# Side-chain swaps in a minibinder against a putative pre-16S rRNA nuclease

The target was a bacterial putative pre-16S rRNA nuclease.

Target sequence: MQAISNIIGLDIGDSRTGVSMANTIARIASPLTVIECSTVNLPDDLLKLVKEYSPVALVAGLPKGLSGQDTAQTKHIIQIVDTLKRVINLPIFTQDEANTSKQAEEELRSKGKPYRKGDIDALAATYILQDFIDSRLDNVFIDNKLTQE

Starting binder sequence: QEMSEEELRRFFRERLRRYLRERGVRLSEEEIEEIVQDMVNFTKFGELDVDDEEEIARKFKKAVKRLQ

Predicted structure:
Amino acid sequence: MQAISNIIGLDIGDSRTGVSMANTIARIASPLTVIECSTVNLPDDLLKLVKEYSPVALVAGLPKGLSGQDTAQTKHIIQIVDTLKRVINLPIFTQDEANTSKQAEEELRSKGKPYRKGDIDALAATYILQDFIDSRLDNVFIDNKLTQE
Amino acid sequence: QEMSEEELRRFFRERLRRYLRERGVRLSEEEIEEIVQDMVNFTKFGELDVDDEEEIARKFKKAVKRLQ
Repeated sequence: MQAISNIIGLDIGDSRTGVSMANTIARIASPLTVIECSTVNLPDDLLKLVKEYSPVALVAGLPKGLSGQDTAQTKHIIQIVDTLKRVINLPIFTQDEANTSKQAEEELRSKGKPYRKGDIDALAATYILQDFIDSRLDNVFIDNKLTQE
Repeated sequence: QEMSEEELRRFFRERLRRYLRERGVRLSEEEIEEIVQDMVNFTKFGELDVDDEEEIARKFKKAVKRLQ
């Protein structure tokens, strides 16, 4: 029987961070919560989630331009991730993404029900984490251990 | 009308177990509860409608396939 390990996905924003989770057995990402805080306070709130869910890794979305280029937002998120890496003693991967918030918003609008802005963020974090799982997890998870790429 | 998280868990658990029986699939209790929790999370965040039987079945199919 394989050991179950949690991975947490993040869609970091200046006033909210969407949070998703998956386990390494089922490999399905789903929305978990939204952290409503500034990026200055994010490390403290994220540490609470780490204590609660005991993830073996975090995956942070790294917004890119539509052609894959770095933008000012890309650089801003890189700086936040670097701060998180110094505070949180876990592997933190970045996953390049574009338009996940737009995709999340369009999906929620298509349902025809009210939704909160935080629901967009949590669903975007789900897309980010699912993409990581589908494309990279087997490359970084060797012999039941994570390795840095 | 919103269902409570407990009501959603029962709703999805019943349907997942029926889905598995109809297809002869065996999963551990831990695997069942993980799929159920995912469905609850998708519903709480508006991605999944409990009345969308086709999408529920598609998500169950994906989850089972990933476990096999």

All structures and outcomes below are computed predictions, plausible but untested by experiment.

## Helix 2 and the adjoining loop

The mutant E31M/F42T gave a predicted loss against the starting design, which served as the reference (the best design so far). On binder helix 2, E31 had only grazed target I25, while F42 had rested against target S30 and P31. The mutant could not be placed reliably on the target. Trading a broad ring for a small polar side chain may have removed useful packing, although neither swap was tested alone.

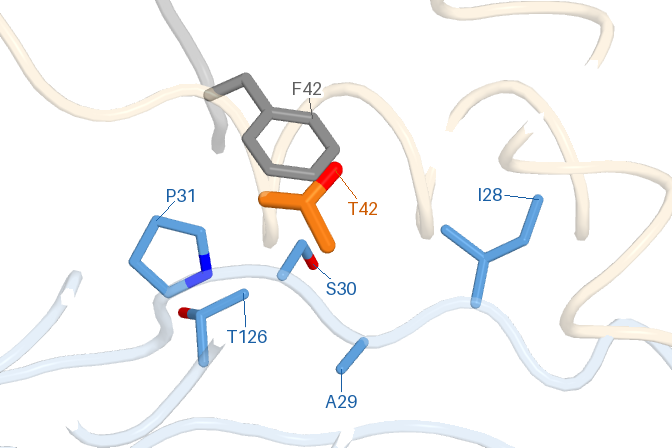
F42T laid onto the reference pose near target S30, P31 and T126, with the old side chain gray, the new one orange and target residues blue. These views use one predicted model apiece and draw its polar contacts as dashes; the text goes by what most predictions agree on, which may be fewer bonds.

R10I/E47V/A63K/R66A left the prediction about level, and the reference stood. In the binder's loop, V47 kept contact with target L123 and removed a negative charge near target E107. On helix 3, K63 reached target I28, but A66 met target A26 in place of arginine's contact with I28 and salt bridge to D134. Binder position 10 made no lasting contact. Helpful and harmful swaps may have cancelled.

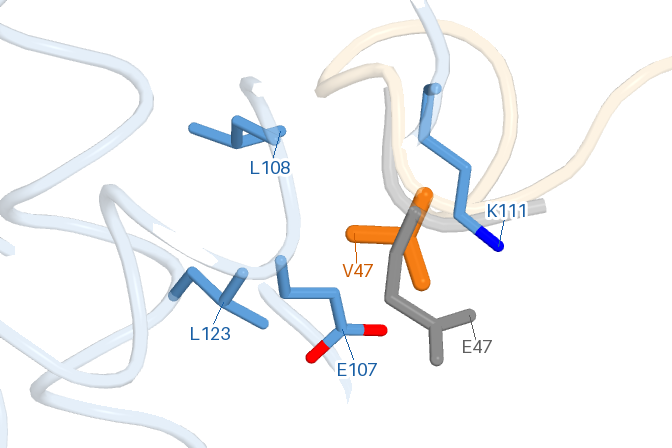
E47V beside target E107, L108, K111 and L123.

A predicted loss followed from G46V/A63F. Binder G46, in the loop, had skimmed target L108 and K111, and binder A63 had lain just within reach of target I28. Larger residues might have crowded these sites, or valine might have restricted the loop backbone, but no dependable pose emerged to show either.

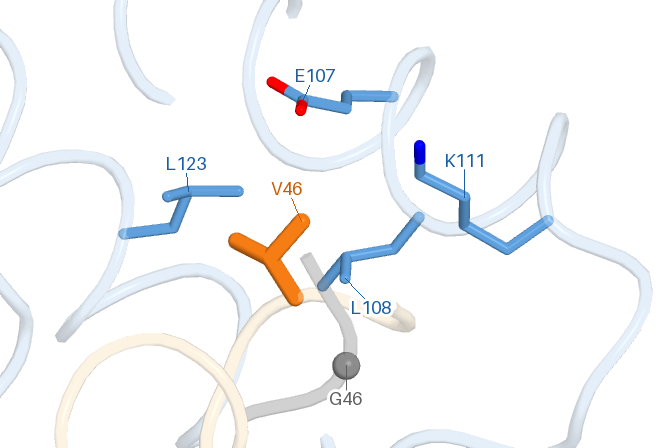
G46V overlaid on the reference pose, with target L108, K111 and L123.

E34I/E47D made no appreciable predicted difference and was not kept. On helix 2, isoleucine gave up the hydrogen bond from E34 to target N23 and only brushed target I4, N23 and A26. Binder D47 behaved like the glutamate it replaced, retaining a backbone hydrogen bond with target K111 and a like charge near target E107.

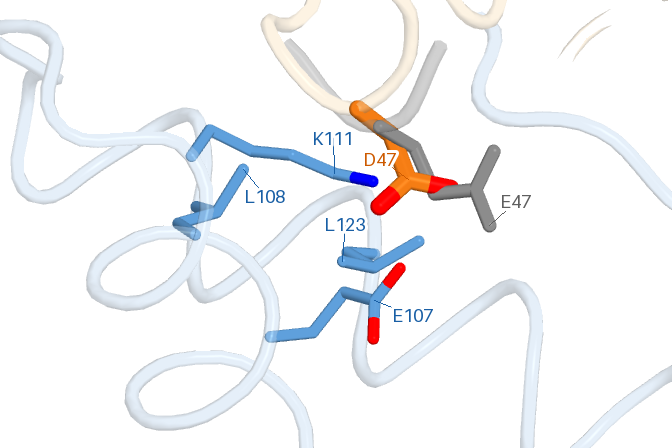
E47D next to target E107, K111 and L123.

With F42Y/F45Y, the result was a predicted loss. Both phenylalanines of helix 2 had touched target P31, and F45 had also nestled against target L32, T33, D119 and A122. Tyrosine adds only a hydroxyl, but burying one without a partner is costly. That may have happened at either site, though the mutant's placement was uncertain.

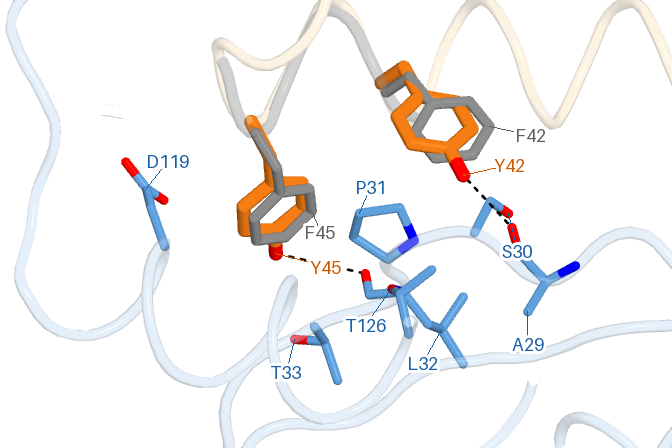
F42Y and F45Y with target S30, P31, L32, T33, D119 and T126.

E47V/K65L produced a predicted gain and became the reference. Binder V47 preserved the backbone hydrogen bond with target K111 and the packing against target L123, without setting an acid beside target E107. Relief of that repulsion was a plausible cause. Position 65, on helix 3, had no persistent target contact before or after, but its contribution could not be separated.

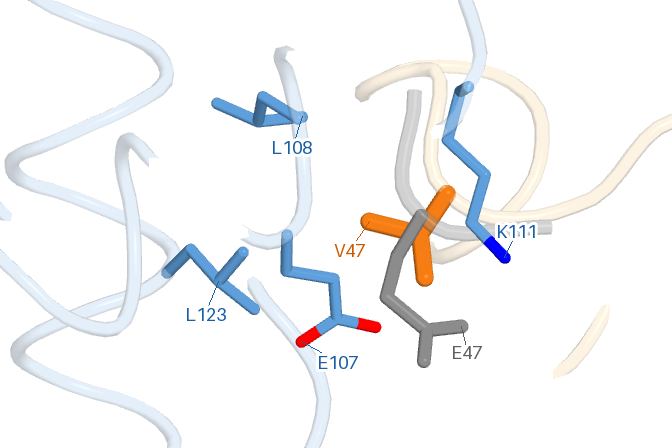
E47V among target E107, L108, K111 and L123.

## Helices 2 and 3 along the target's strands and loops

N41Y/L67F brought a large predicted loss. On helix 2, N41 had hydrogen-bonded to target S30 and leaned on P31, while L67 on helix 3 had covered target I25 and A26. No trustworthy pose was found. The bulkier rings may have fitted poorly, and tyrosine may have been unable to reproduce asparagine's hydrogen bond.

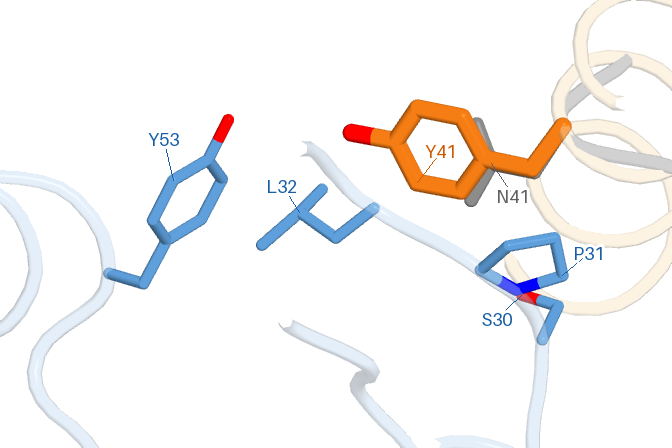
N41Y superimposed on the reference pose, near target S30, P31, L32 and Y53.

E34S/D38I brought a large predicted gain, and both swaps joined V47 and L65 in the new reference. The shorter S34 still hydrogen-bonded to target N23. One turn along helix 2, I38 gave up aspartate's hydrogen bond to target S30 but stayed against target I28, while binder N41 gained packing on S30. A branched hydrocarbon probably suited I28 better than a carboxylate, which is costly to strip of water, although the credit belonged to the pair.

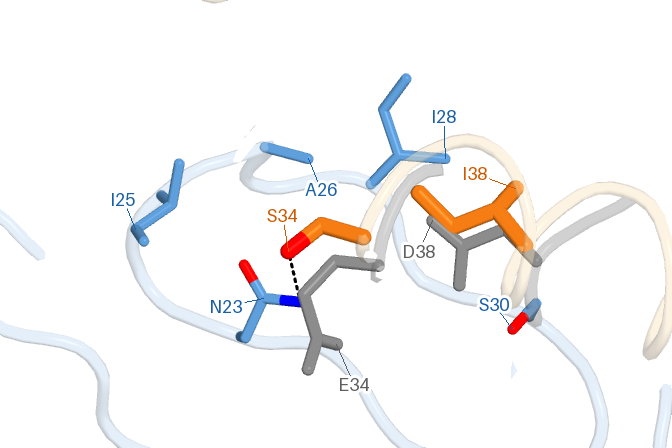
E34S and D38I facing target N23, I25, A26, I28 and S30.

For E30Q/A63K the outcome was a predicted loss, so the reference was unchanged. Binder position 30, on helix 2, lay against target I4 as either residue. Binder K63 made firmer contact with target I28, and binder N41 picked up target P31. These contacts did not explain the loss.

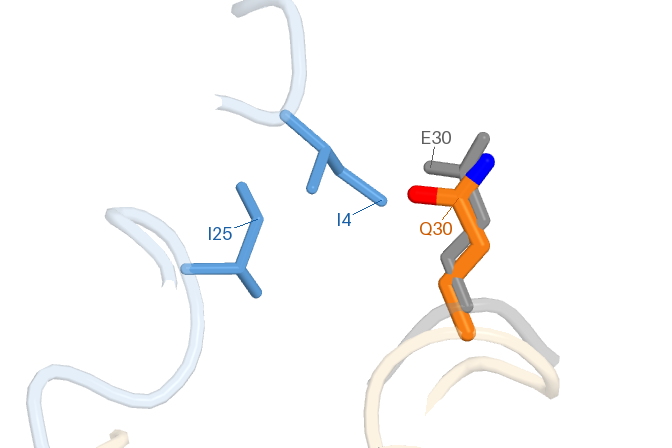
E30Q beside target I4 and I25.

E30Y/F45L incurred a large predicted loss. Binder Y30 added target I25 to its contact with I4, and binder F42 reached target T126. Binder L45, however, kept only target P31 and D119 from the phenylalanine's site, gaining L123 but losing L32, T33 and A122. The likeliest reading was that leucine, though hydrophobic, could not cover the same surface as the flat ring.

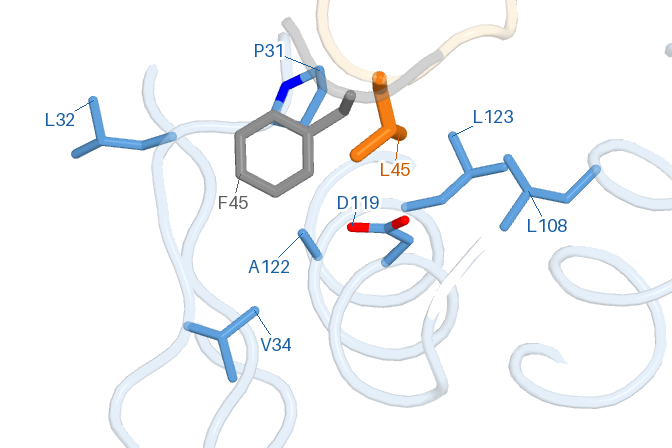
F45L with target P31, L32, D119, A122 and L123.

The pair F42M/R66Y led to a predicted loss. Binder M42 held on to target S30 but lost P31. In the reference, R66 had hydrogen-bonded to the backbone of target R27, lain along I28 and formed a salt bridge with D134. Tyrosine replaced all this with packing against target A26 and R27, and binder L67 lost its contact with A26. Either swap could have contributed.

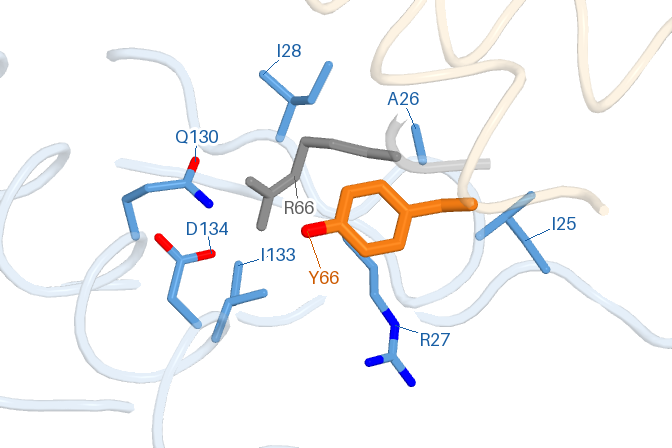
R66Y near target A26, R27, I28 and D134.

## The binder's loop and helix 3

A large predicted loss came with V47F/A63M. Binder F47 touched target P31 and L108 as well as L123, but the backbone hydrogen bond with target K111 disappeared. Binder M63 settled against target I28. Glutamate, aspartate and valine at position 47 had all supported that hydrogen bond, which suggested that the ring displaced the loop.

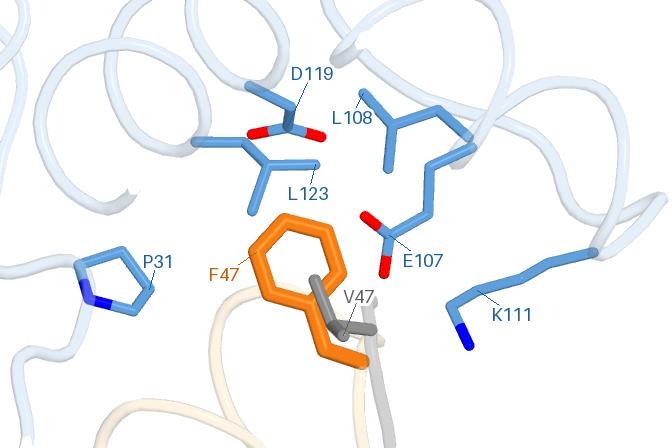
V47F among target P31, L108, K111 and L123.

I38D/G46Y/R66Y/L67F registered a large predicted loss. Restoring binder D38 recovered the hydrogen bond to target S30 at the expense of its packing on I28, and binder Y66 again lacked arginine's polar contacts. Binder Y46 reached target K113 and Y115, while F67 covered the same target residues as leucine had. The added rings apparently could not offset what was given up, though no single swap could be blamed.

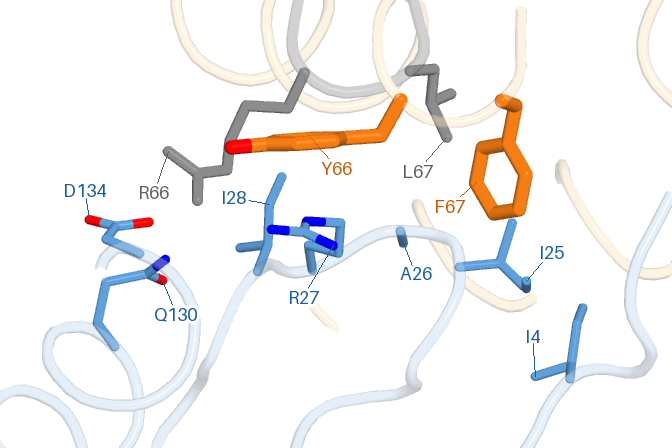
R66Y and L67F against target I25, A26, R27, I28 and D134.

## The helical scaffold and its contact face

Q1S/E30Q/F60M/A63K yielded a predicted gain, and all four swaps passed into the reference. Binder Q30 lay against target I4 and binder K63 against target I28, just as in the unsuccessful E30Q/A63K mutant. The difference therefore came from adding Q1S/F60M, although neither position made steady contact with the target.

Elsewhere, binder E55 formed a salt bridge with target K111, F42 reached target T126 and N41 met target P31, while L67 lost target I25. Methionine in helix 3 may have subtly altered how the helices sat together, but the contacts did not establish a mechanism.

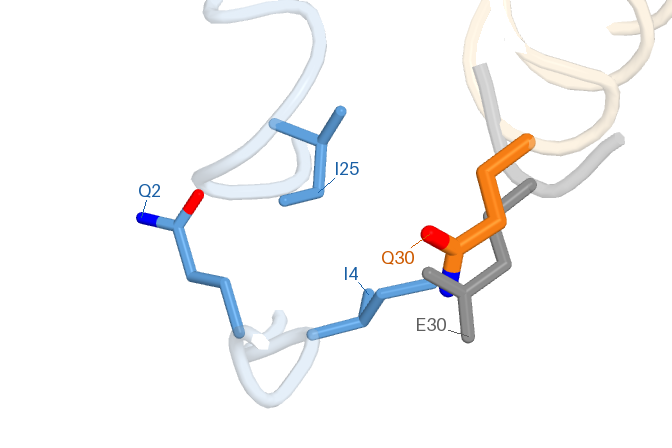
E30Q with target Q2, I4 and I25.

The prediction was essentially unchanged by R10I/I56A, which was not carried forward. Neither position 10 on helix 1 nor position 56 on helix 3 engaged the target consistently, before or after the swaps.

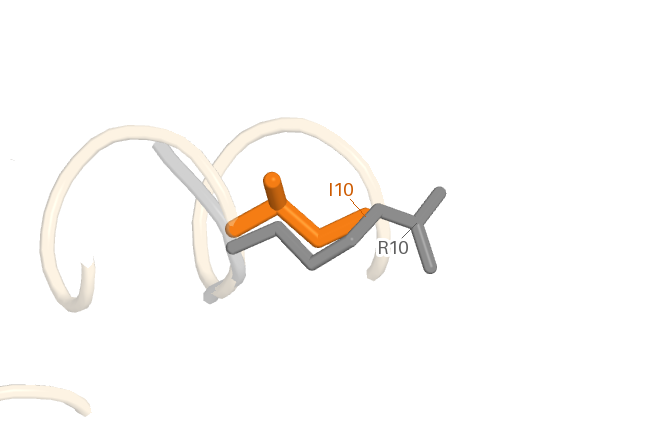
R10I, with no target residue near enough to be drawn.

F45K/R66L resulted in a large predicted loss. Lysine put a charge where the binder's ring had packed around target P31 and A122, and leucine could not supply arginine's salt bridge to target D134. The mutant had no reliable placement, so this explanation rested on the old contacts alone.

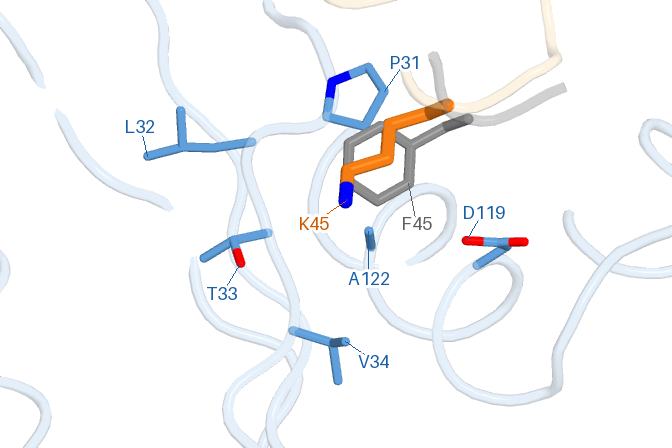
F45K near target P31, L32, T33, D119 and A122.

F42A/E55M/K63L/R66A also gave a large predicted loss. It removed the binder's ring over target S30, P31 and T126, changed the lysine on target I28, and took away the charged partners of target K111 and D134. No convincing pose remained, perhaps because so many interactions were disturbed together.

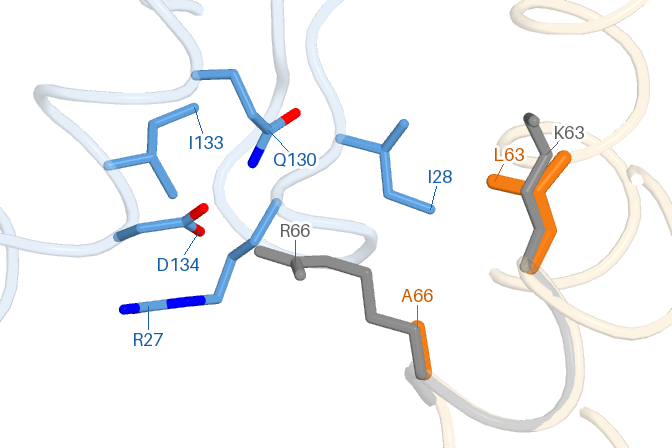
K63L and R66A laid onto the reference pose, with target R27, I28 and D134.

## The interface as a whole

The best design carried Q1S/E30Q/E34S/D38I/E47V/F60M/A63K/K65L. It showed a large predicted gain over the start and a confidently modelled interface.

Final binder sequence: SEMSEEELRRFFRERLRRYLRERGVRLSEQEIESIVQIMVNFTKFGVLDVDDEEEIARKMKKKVLRLQ

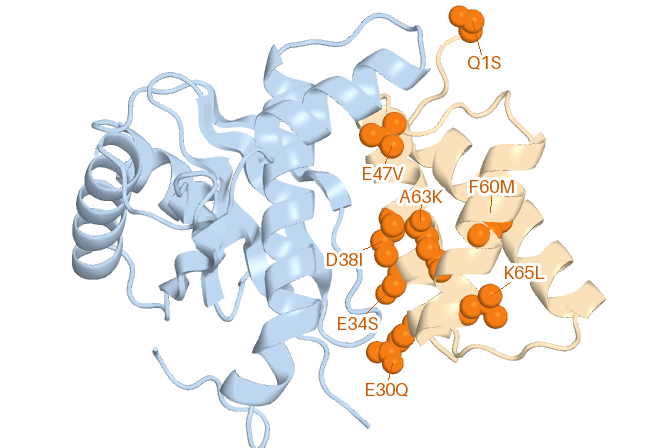
The final complex, with the target pale blue, the binder pale orange and side chains that differ from the start as orange spheres.

The predictions favored an interface built on binder helix 2, with phenylalanines at 42 and 45 around target P31. Every mutant that altered either ring fared worse, whether the replacement was aliphatic, polar or charged, although each carried more than one swap. Beside them, the favored combination placed hydrophobic I38 against target I28, with the small polar S34 and N41 hydrogen-bonding to target N23 and S30, respectively.

At binder position 47, the predictions favored a compact, uncharged side chain that touched target L123 and preserved the backbone hydrogen bond with K111. Charged binder residues suited sites with opposite partners: D49 with target K113, E55 with target K111 and R66 with target D134, although one mutant lost R66 without a net cost. Binder K63 and L67 added packing on target I28 and A26.

The predictions argued against an acid beside target E107 and against extra bulk for its own sake. Every mutant with a new aromatic ring at binder position 30, 41, 46, 47, 63, 66 or 67 gave a predicted loss, even when that ring reached more of the target.